Interviewer: The target is a DUF995 domain-containing protein from Paracoccaceae.

Target sequence: MRNFLLFLCLLVQPAWAQDKPISPAEFEALVMGRTLMYSSASGEYGAEEYLEDRRVRWSYLDGECTDGRWFDADDQVCFVYDGIDVPQCWKFYLRNDKLMARFENNPTSAELYETRRRDQPLFCYGPEIGV

Starting minibinder: ESLEKKINRQKALIETAKSMIKKIKKALKSGNPKKIRKTGRTAPIVLPGVFTLEERKKTLNADEEVLKEVLEIVKKELEKHKKELKRLLQ

Computed backbone of the complex, before any changes:
């Protein structure tokens, strides 16, 4: 009489968990009143200051800032800058308590990674230097 | 990802490029160095991933000559998106 079968125990961790974008409301709660510094794949990219009434200021960290606003559109965070009314829409993700942003108008063209979060405003050097 | 979403993305990219071209042309026509410089700084903000690192460095301190170069880069980007939209529409 044959006694029987070997049990094969396969401990395979399913890889079904994927990051989901945070909502615009969750994004607002994280960034309000803060300045976030972002890097791209090629290094330090710039910083965004998040102000009341969903106003923003963007800087490439050279002392000059560009004013903009953001809004919620189709569960995306959409930005308009400097009178260009066509929005740049992003999805934001949390990775180890840091933001990652993917450009949704062209998803292969840009990703940004939060590197630093501060409560201090950007330094914005005005366009007029010495009257 | 649906074909409709791909089409809508290309339309948004086309409208952004057109708006940026209009702003660049207005700044060049004005001859105002502060407006030209500010416009050069706006272009990489509203067109993420379009400019190489070297191009972006130049746009941050644009004079008239550099802003004319930016105009040509954005015109090329516009035509790229128009071509892709035509492809998606058959």
């Amino acid at each position: 009489m044959r006694n029987f079968l070997l049990f094969l125990c396969l401990l395979v961790q399913p890889a079904w968990a994927q990051d989901k974008p945070i909502s615009p409301a969750e994004f607002e709660a994280l960034v309000m009143g803060r300045t976030l510094m972002y890097s791209s794949a090629s290094g330090e990219y710039g910083a965004e200051e998040y102000l009341e009434d969903r106003r923003v200021r963007w800087s490439y960290l050279d002392g000059e800032c560009t004013d903009g606003r953001w809004f919620d559109a189709d569960d995306q965070v959409c930005f308009v800058y400097d009178g260009i009314d066509v929005p740049q829409c992003w999805k934001f993700y949390l990775r180890n308590d840091k933001l990652m942003a993917r450009f949704e108008n062209n998803p292969t063209s840009a990703e940004l990674y939060e590197t630093r979060r501060r409560d201090q405003p950007l330094f914005c050097y005005g366009p007029e230097i010495g009257v | 990802e649906s074909l409709e979403k791909k089409i809508n993305r290309q339309k948004a990219l086309i409208e952004t490029a057109k708006s940026m071209i209009k702003k660049i042309k207005k700044a060049l026509k004005s001859g105002n160095p502060k407006k030209i410089r500010k416009t050069g700084r706006t272009a990489p903000i509203v067109l993420p991933g379009v400019f190489t690192l070297e191009e972006r460095k130049k746009t941050l301190n644009a004079d008239e000559e550099v802003l004319k170069e930016v105009l040509e880069i954005v015109k090329k980007e516009l035509e790229k998106h128009k071509k892709e939209l035509k492809r998606l529409l058959q």

Designer: Every structure and binding outcome here is computed, and none is measured.

Interviewer: What does K34R do, in the binder's second helix?

Designer: Lys34 has no lasting contact with the target. The variant ranks lower than the starting design. Arginine keeps the charge and only grazes the target's Pro127 and Glu128, so the contacts don't explain the loss.

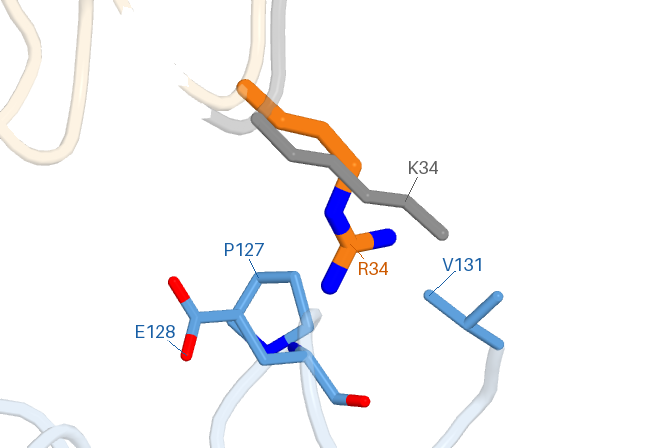
K34R near the target's Pro127 and Glu128, with the old side chain gray, the new one orange and target residues blue. Here and below, any dashes link polar atoms that lie close in one sampled model; the text goes by what most predictions agree on, which may be fewer bonds.

Interviewer: And R41E, in the same helix?

Designer: Arg41 forms salt bridges with the target's Asp62 and Glu64 and lies against Glu64. The mutation is a large predicted loss, and the binder has no reliable placement. A negative charge facing two carboxylates probably turns attraction into repulsion.

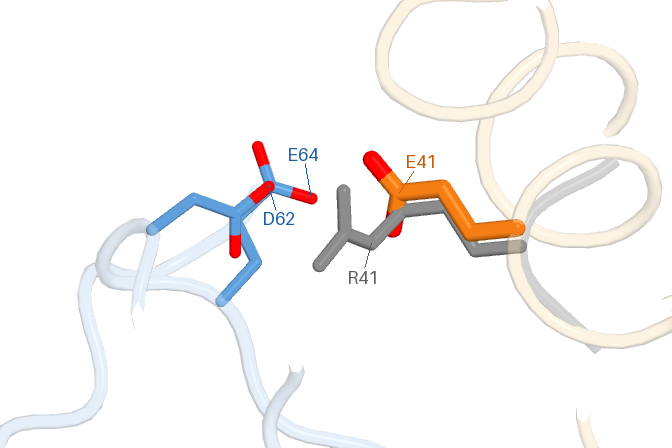
R41E laid onto the earlier design's pose, beside the target's Asp62 and Glu64.

Interviewer: How about V46I, also in helix 2?

Designer: Val46 rests on the target's Ile84 and Gln88. This variant ranks higher and becomes the running best. Ile46 still touches Ile84 and makes a backbone hydrogen bond with Gln88. The binder's Thr42 and Ile45 now reach Ile84 too, though its Arg9 loses its bonds to the target's Glu104. Closer nonpolar packing around Ile84 may help in this setting.

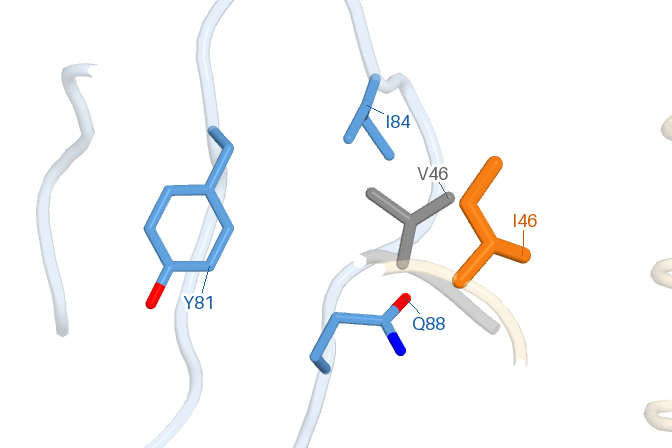
V46I with the target's Tyr81, Ile84 and Gln88.

Interviewer: With Ile46 in place, what happens with R37H?

Designer: Arg37, in helix 2, makes a salt bridge with the target's Glu64. The calculation strongly disfavors the mutation. Histidine only brushes Glu64. The bridge is gone, but that need not be the cause, since the ring itself may sit poorly here.

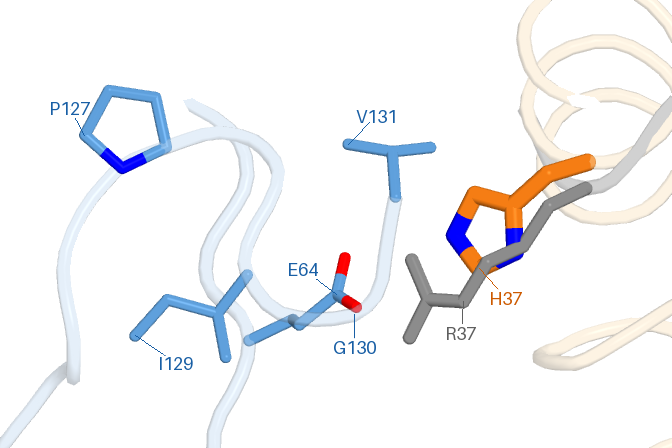
R37H near the target's Glu64, Pro127 and Ile129.

Interviewer: What about I45R?

Designer: Ile45, in helix 2, nestles among the target's Trp58, Tyr60, Thr66, Tyr81 and Ile84, with backbone hydrogen bonds to Tyr60 and Gln88. Arginine ranks far lower, and the prediction cannot place the binder with confidence. This largely aromatic, nonpolar patch is probably a costly place to bury a long, charged side chain.

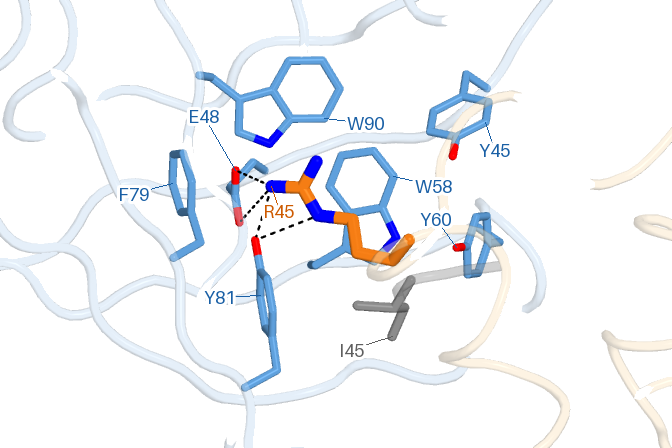
I45R among the target's Trp58, Tyr60 and Tyr81.

Interviewer: In helix 3, how does R56V fare?

Designer: Arg56 lies against the target's Tyr45 and Tyr60 and hydrogen-bonds to the Tyr45 backbone. The mutation is predicted to impair binding. Valine touches both rings but cannot make that bond, and the binder's Pro48 loses its backbone bond to the target's Ser109. Arginine probably suits the site because it offers both packing and a polar tip.

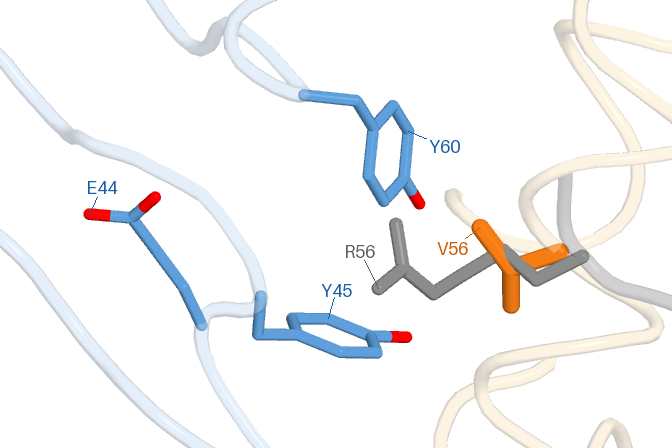
R56V with the target's Glu44, Tyr45 and Tyr60.

Interviewer: And L60N, a turn further along?

Designer: The binder's Leu60 sits against the target's Tyr60. The result is a large predicted loss. Asparagine makes only glancing contact with the target's Tyr60 and Asp62, and a small polar amide is likely a poor cover for an aromatic ring.

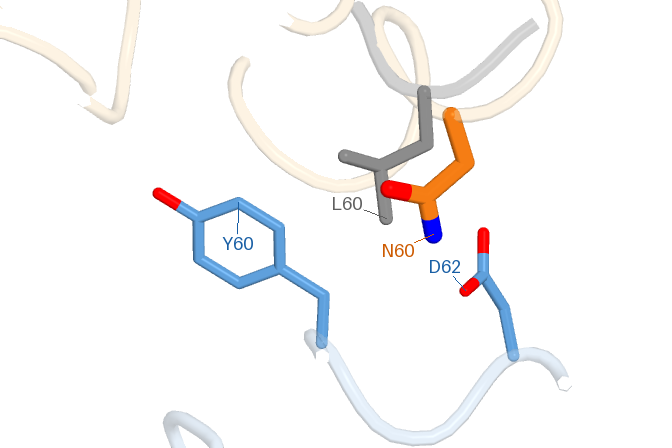
L60N beside the target's Tyr60 and Asp62.

Interviewer: What if it is L60A?

Designer: That replaces the same leucine on the target's Tyr60, and it also ranks far below the running best. Alanine touches the target's Asp62 and leaves the ring, and new hydrogen bonds from the binder's Arg9 and Arg41 do not compensate. Being nonpolar seems insufficient without leucine's reach.

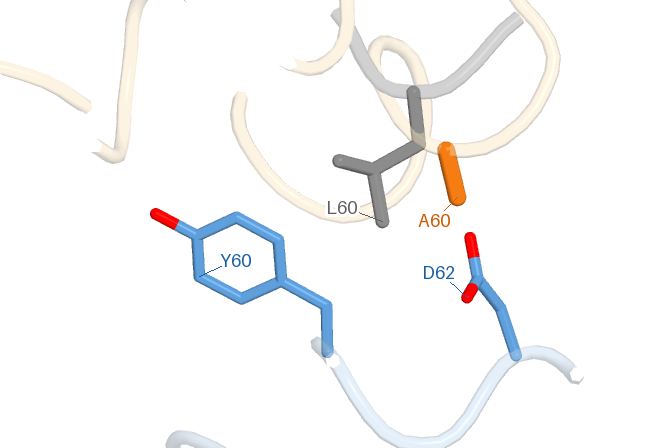
L60A beside the target's Tyr60 and Asp62.

Interviewer: Back in helix 2, what does R41M give?

Designer: It removes the arginine that bridges the target's Asp62 and Glu64. Binding is predicted to be greatly impaired, and no dependable pose emerges. Methionine is long but neutral, which suggests that these acids need a positive partner, and that avoiding repulsion is not enough.

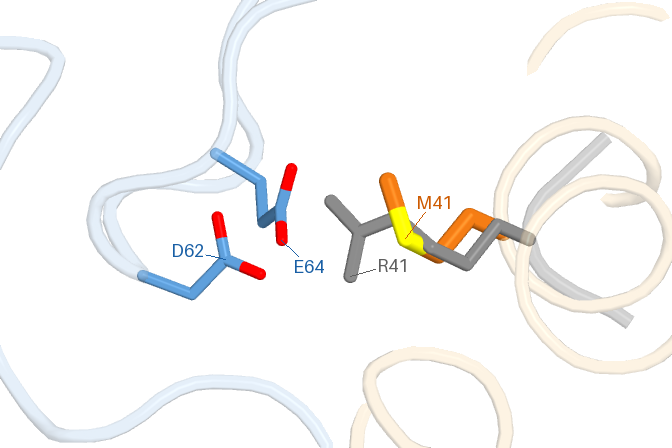
R41M with the target's Asp62 and Glu64.

Interviewer: How does T16Y do, in helix 1?

Designer: Thr16 only skims the target's Val86. Tyrosine is strongly disfavored by the calculation. It meets the target's Val86, Phe103 and Asn105, and hydrogen-bonds to Asn105 and the Pro87 backbone. Meanwhile the binder's Leu13 shifts from Asn106 to Asn105, and its Pro48 loses the bond to Ser109. The bulky ring may gain its contacts by disturbing the fit nearby.

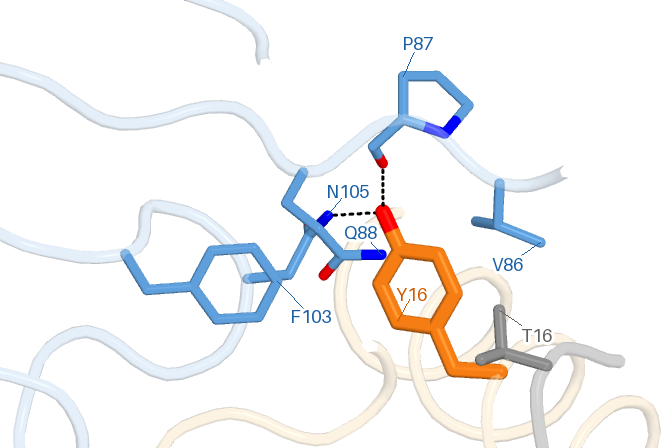
T16Y with the target's Val86, Pro87, Phe103 and Asn105.

Interviewer: And R41H?

Designer: Again the salt bridges to the target's Asp62 and Glu64 are at stake, and the variant ranks far lower. Histidine hydrogen-bonds to Asp62 and touches Glu64 but forms neither bridge, and the binder's Thr42 and Ile45 come away from the target's Ile84. Shorter and mostly uncharged, it probably cannot hold both acids as arginine does.

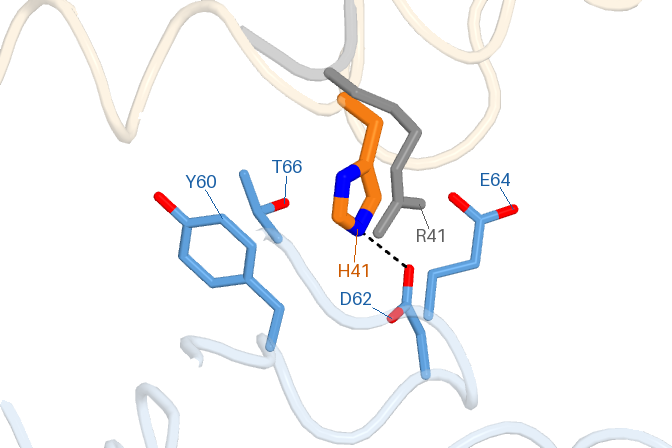
R41H with the target's Tyr60, Asp62 and Glu64.

Interviewer: What comes of R56I?

Designer: Arg56 has its contacts with the target's Tyr45 and Tyr60, plus the bond to the Tyr45 backbone. Isoleucine is a predicted loss. Like valine, it keeps both rings and gives up the bond, and here the binder's Ile45 also loses its backbone bond to Tyr60. Extra nonpolar bulk apparently cannot replace the polar tip.

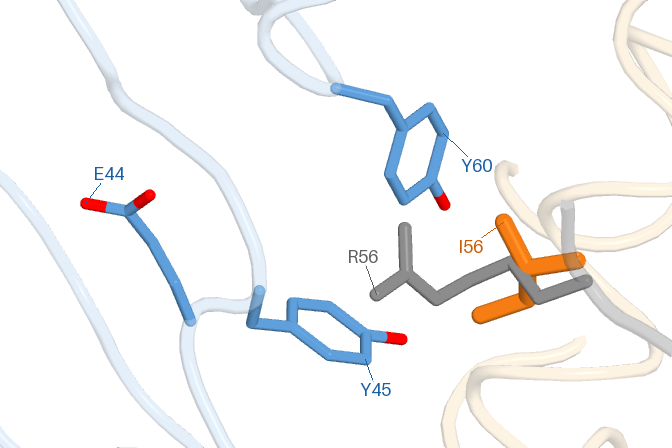
R56I with the target's Glu44, Tyr45 and Tyr60.

Interviewer: How about P44L, in helix 2?

Designer: Pro44 leans on the target's Tyr60 and makes a backbone hydrogen bond with it. The calculation favors leucine, so the running best now carries P44L/V46I. Leu44 keeps both interactions, while the binder's Ile45 loses touch with the target's Trp58. The contacts alone don't explain the gain. Leucine may cover the ring better, or suit the helix better than proline.

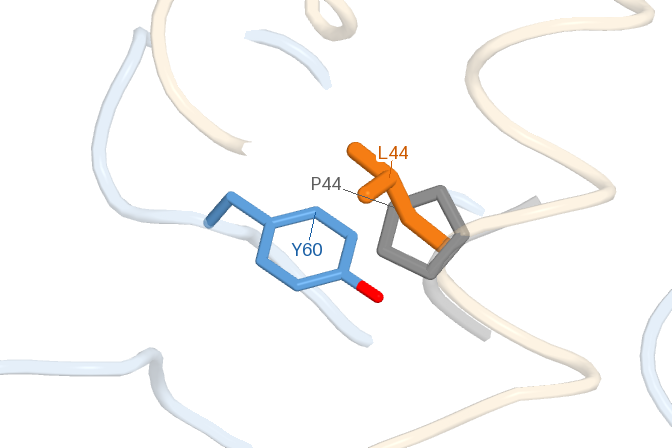
P44L against the target's Tyr60.

Interviewer: From there, what does L44G do?

Designer: Leu44 offers the target's Tyr60 both a side chain and a backbone bond. Glycine ranks lower. The bond survives but the packing disappears, so the side chain probably matters, although glycine may also loosen the helix.

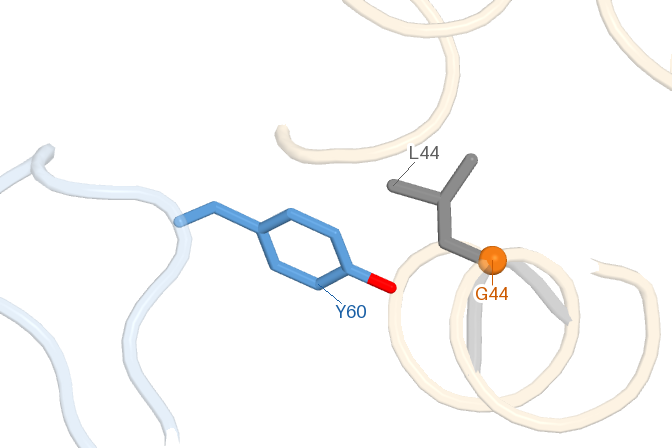
L44G beside the target's Tyr60.

Interviewer: And R37T?

Designer: Arg37 still pairs with the target's Glu64. The ranking is essentially unchanged, and the running best keeps arginine. Threonine makes no persistent target contact, and the binder's Arg41 loses its own bridge to Glu64. Those bridges therefore look dispensable in this design. The histidine result may reflect its ring or the earlier background.

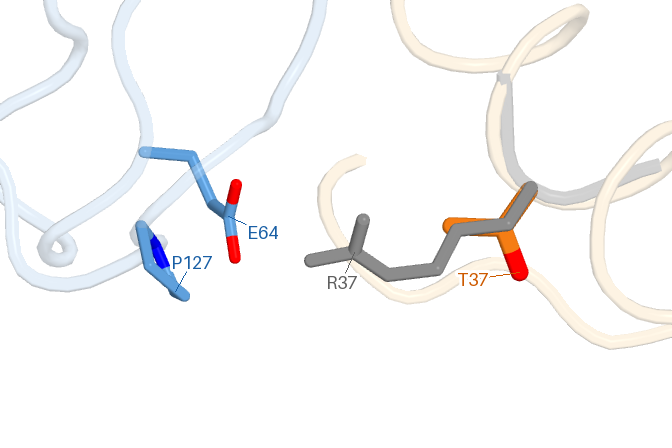
R37T near the target's Glu64 and Pro127.

Interviewer: What does R41E do now that Leu44 is present?

Designer: Arg41 bridges the target's Asp62 and Glu64 as before. Glutamate is again a large predicted loss. It holds no stable contact with the target, consistent with repulsion between like charges.

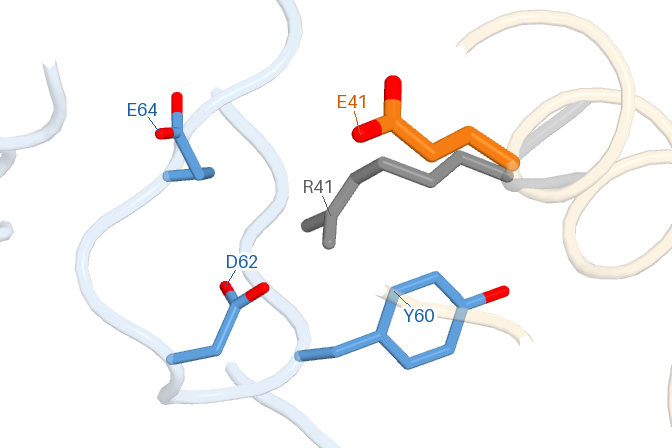
R41E near the target's Tyr60, Asp62 and Glu64.

Interviewer: What about the reversion I46V?

Designer: Ile46 rests on the target's Ile84. Valine ranks about level with it, so isoleucine stays. Val46 only lightly touches the target's Ile84, Gln88 and Phe103. Isoleucine's earlier advantage seems to depend on context, as it is not evident alongside Leu44.

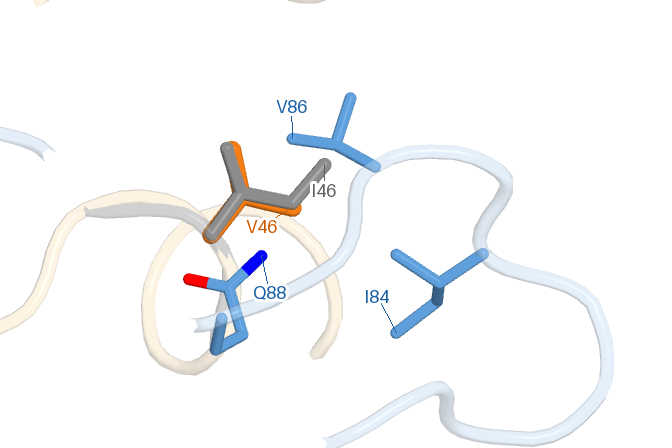
I46V with the target's Ile84, Val86 and Gln88.

Interviewer: And L13K, in helix 1?

Designer: Leu13 lies against the target's Asn106. Lysine is predicted to impair binding. It touches Asn105 instead, while the binder's Arg9 leaves the target's Pro107 and its Pro48 loses the bond to Ser109. A flexible, charged side chain may seat less well on this loop than leucine.

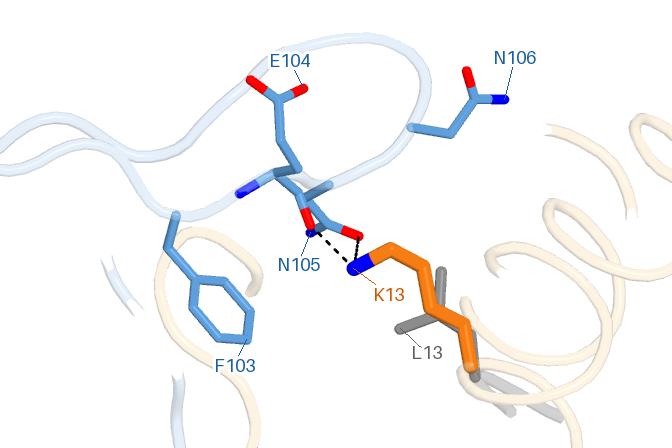
L13K near the target's Glu104, Asn105 and Asn106.

Interviewer: Which design comes out on top overall?

Designer: The P44L/V46I variant, which ranks far higher than the start and has a confidently predicted interface.

Final sequence: ESLEKKINRQKALIETAKSMIKKIKKALKSGNPKKIRKTGRTALIILPGVFTLEERKKTLNADEEVLKEVLEIVKKELEKHKKELKRLLQ

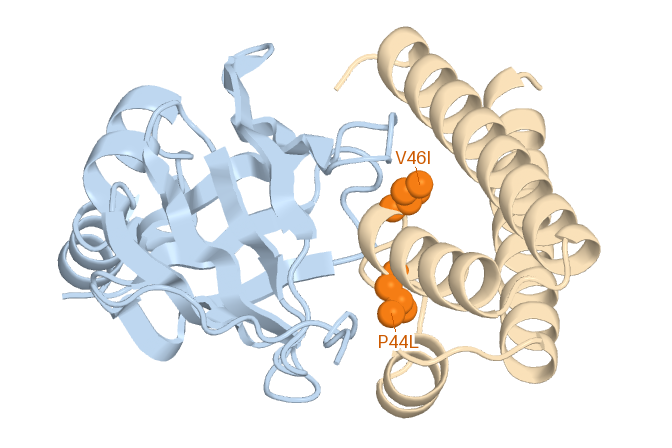
The whole final complex, with the target pale blue, the binder pale orange and the side chains that differ from the start as orange spheres.

Interviewer: What does this target want from a binder?

Designer: The predictions favor nonpolar packing around the target's Tyr60, next to a positive charge for its Asp62 and Glu64. On the binder, that means isoleucine at 45, leucines at 44 and 60, and arginine at 41, where acidic, neutral and histidine replacements all rank far lower. Arginine is also favored at 56, where it combines tyrosine packing with a hydrogen bond to the target's backbone, and leucine is preferred to lysine at 13.

Once Leu44 is present, binder position 46 takes isoleucine or valine, and 37 tolerates threonine. Pro48 sits on the target's Trp90 and Phe103, but no variant tests it.

The calculation disfavors arginine at 45 or 34, short side chains at 60, glycine at 44, histidine at 37 and a bulky tyrosine at 16, even though that tyrosine adds contacts.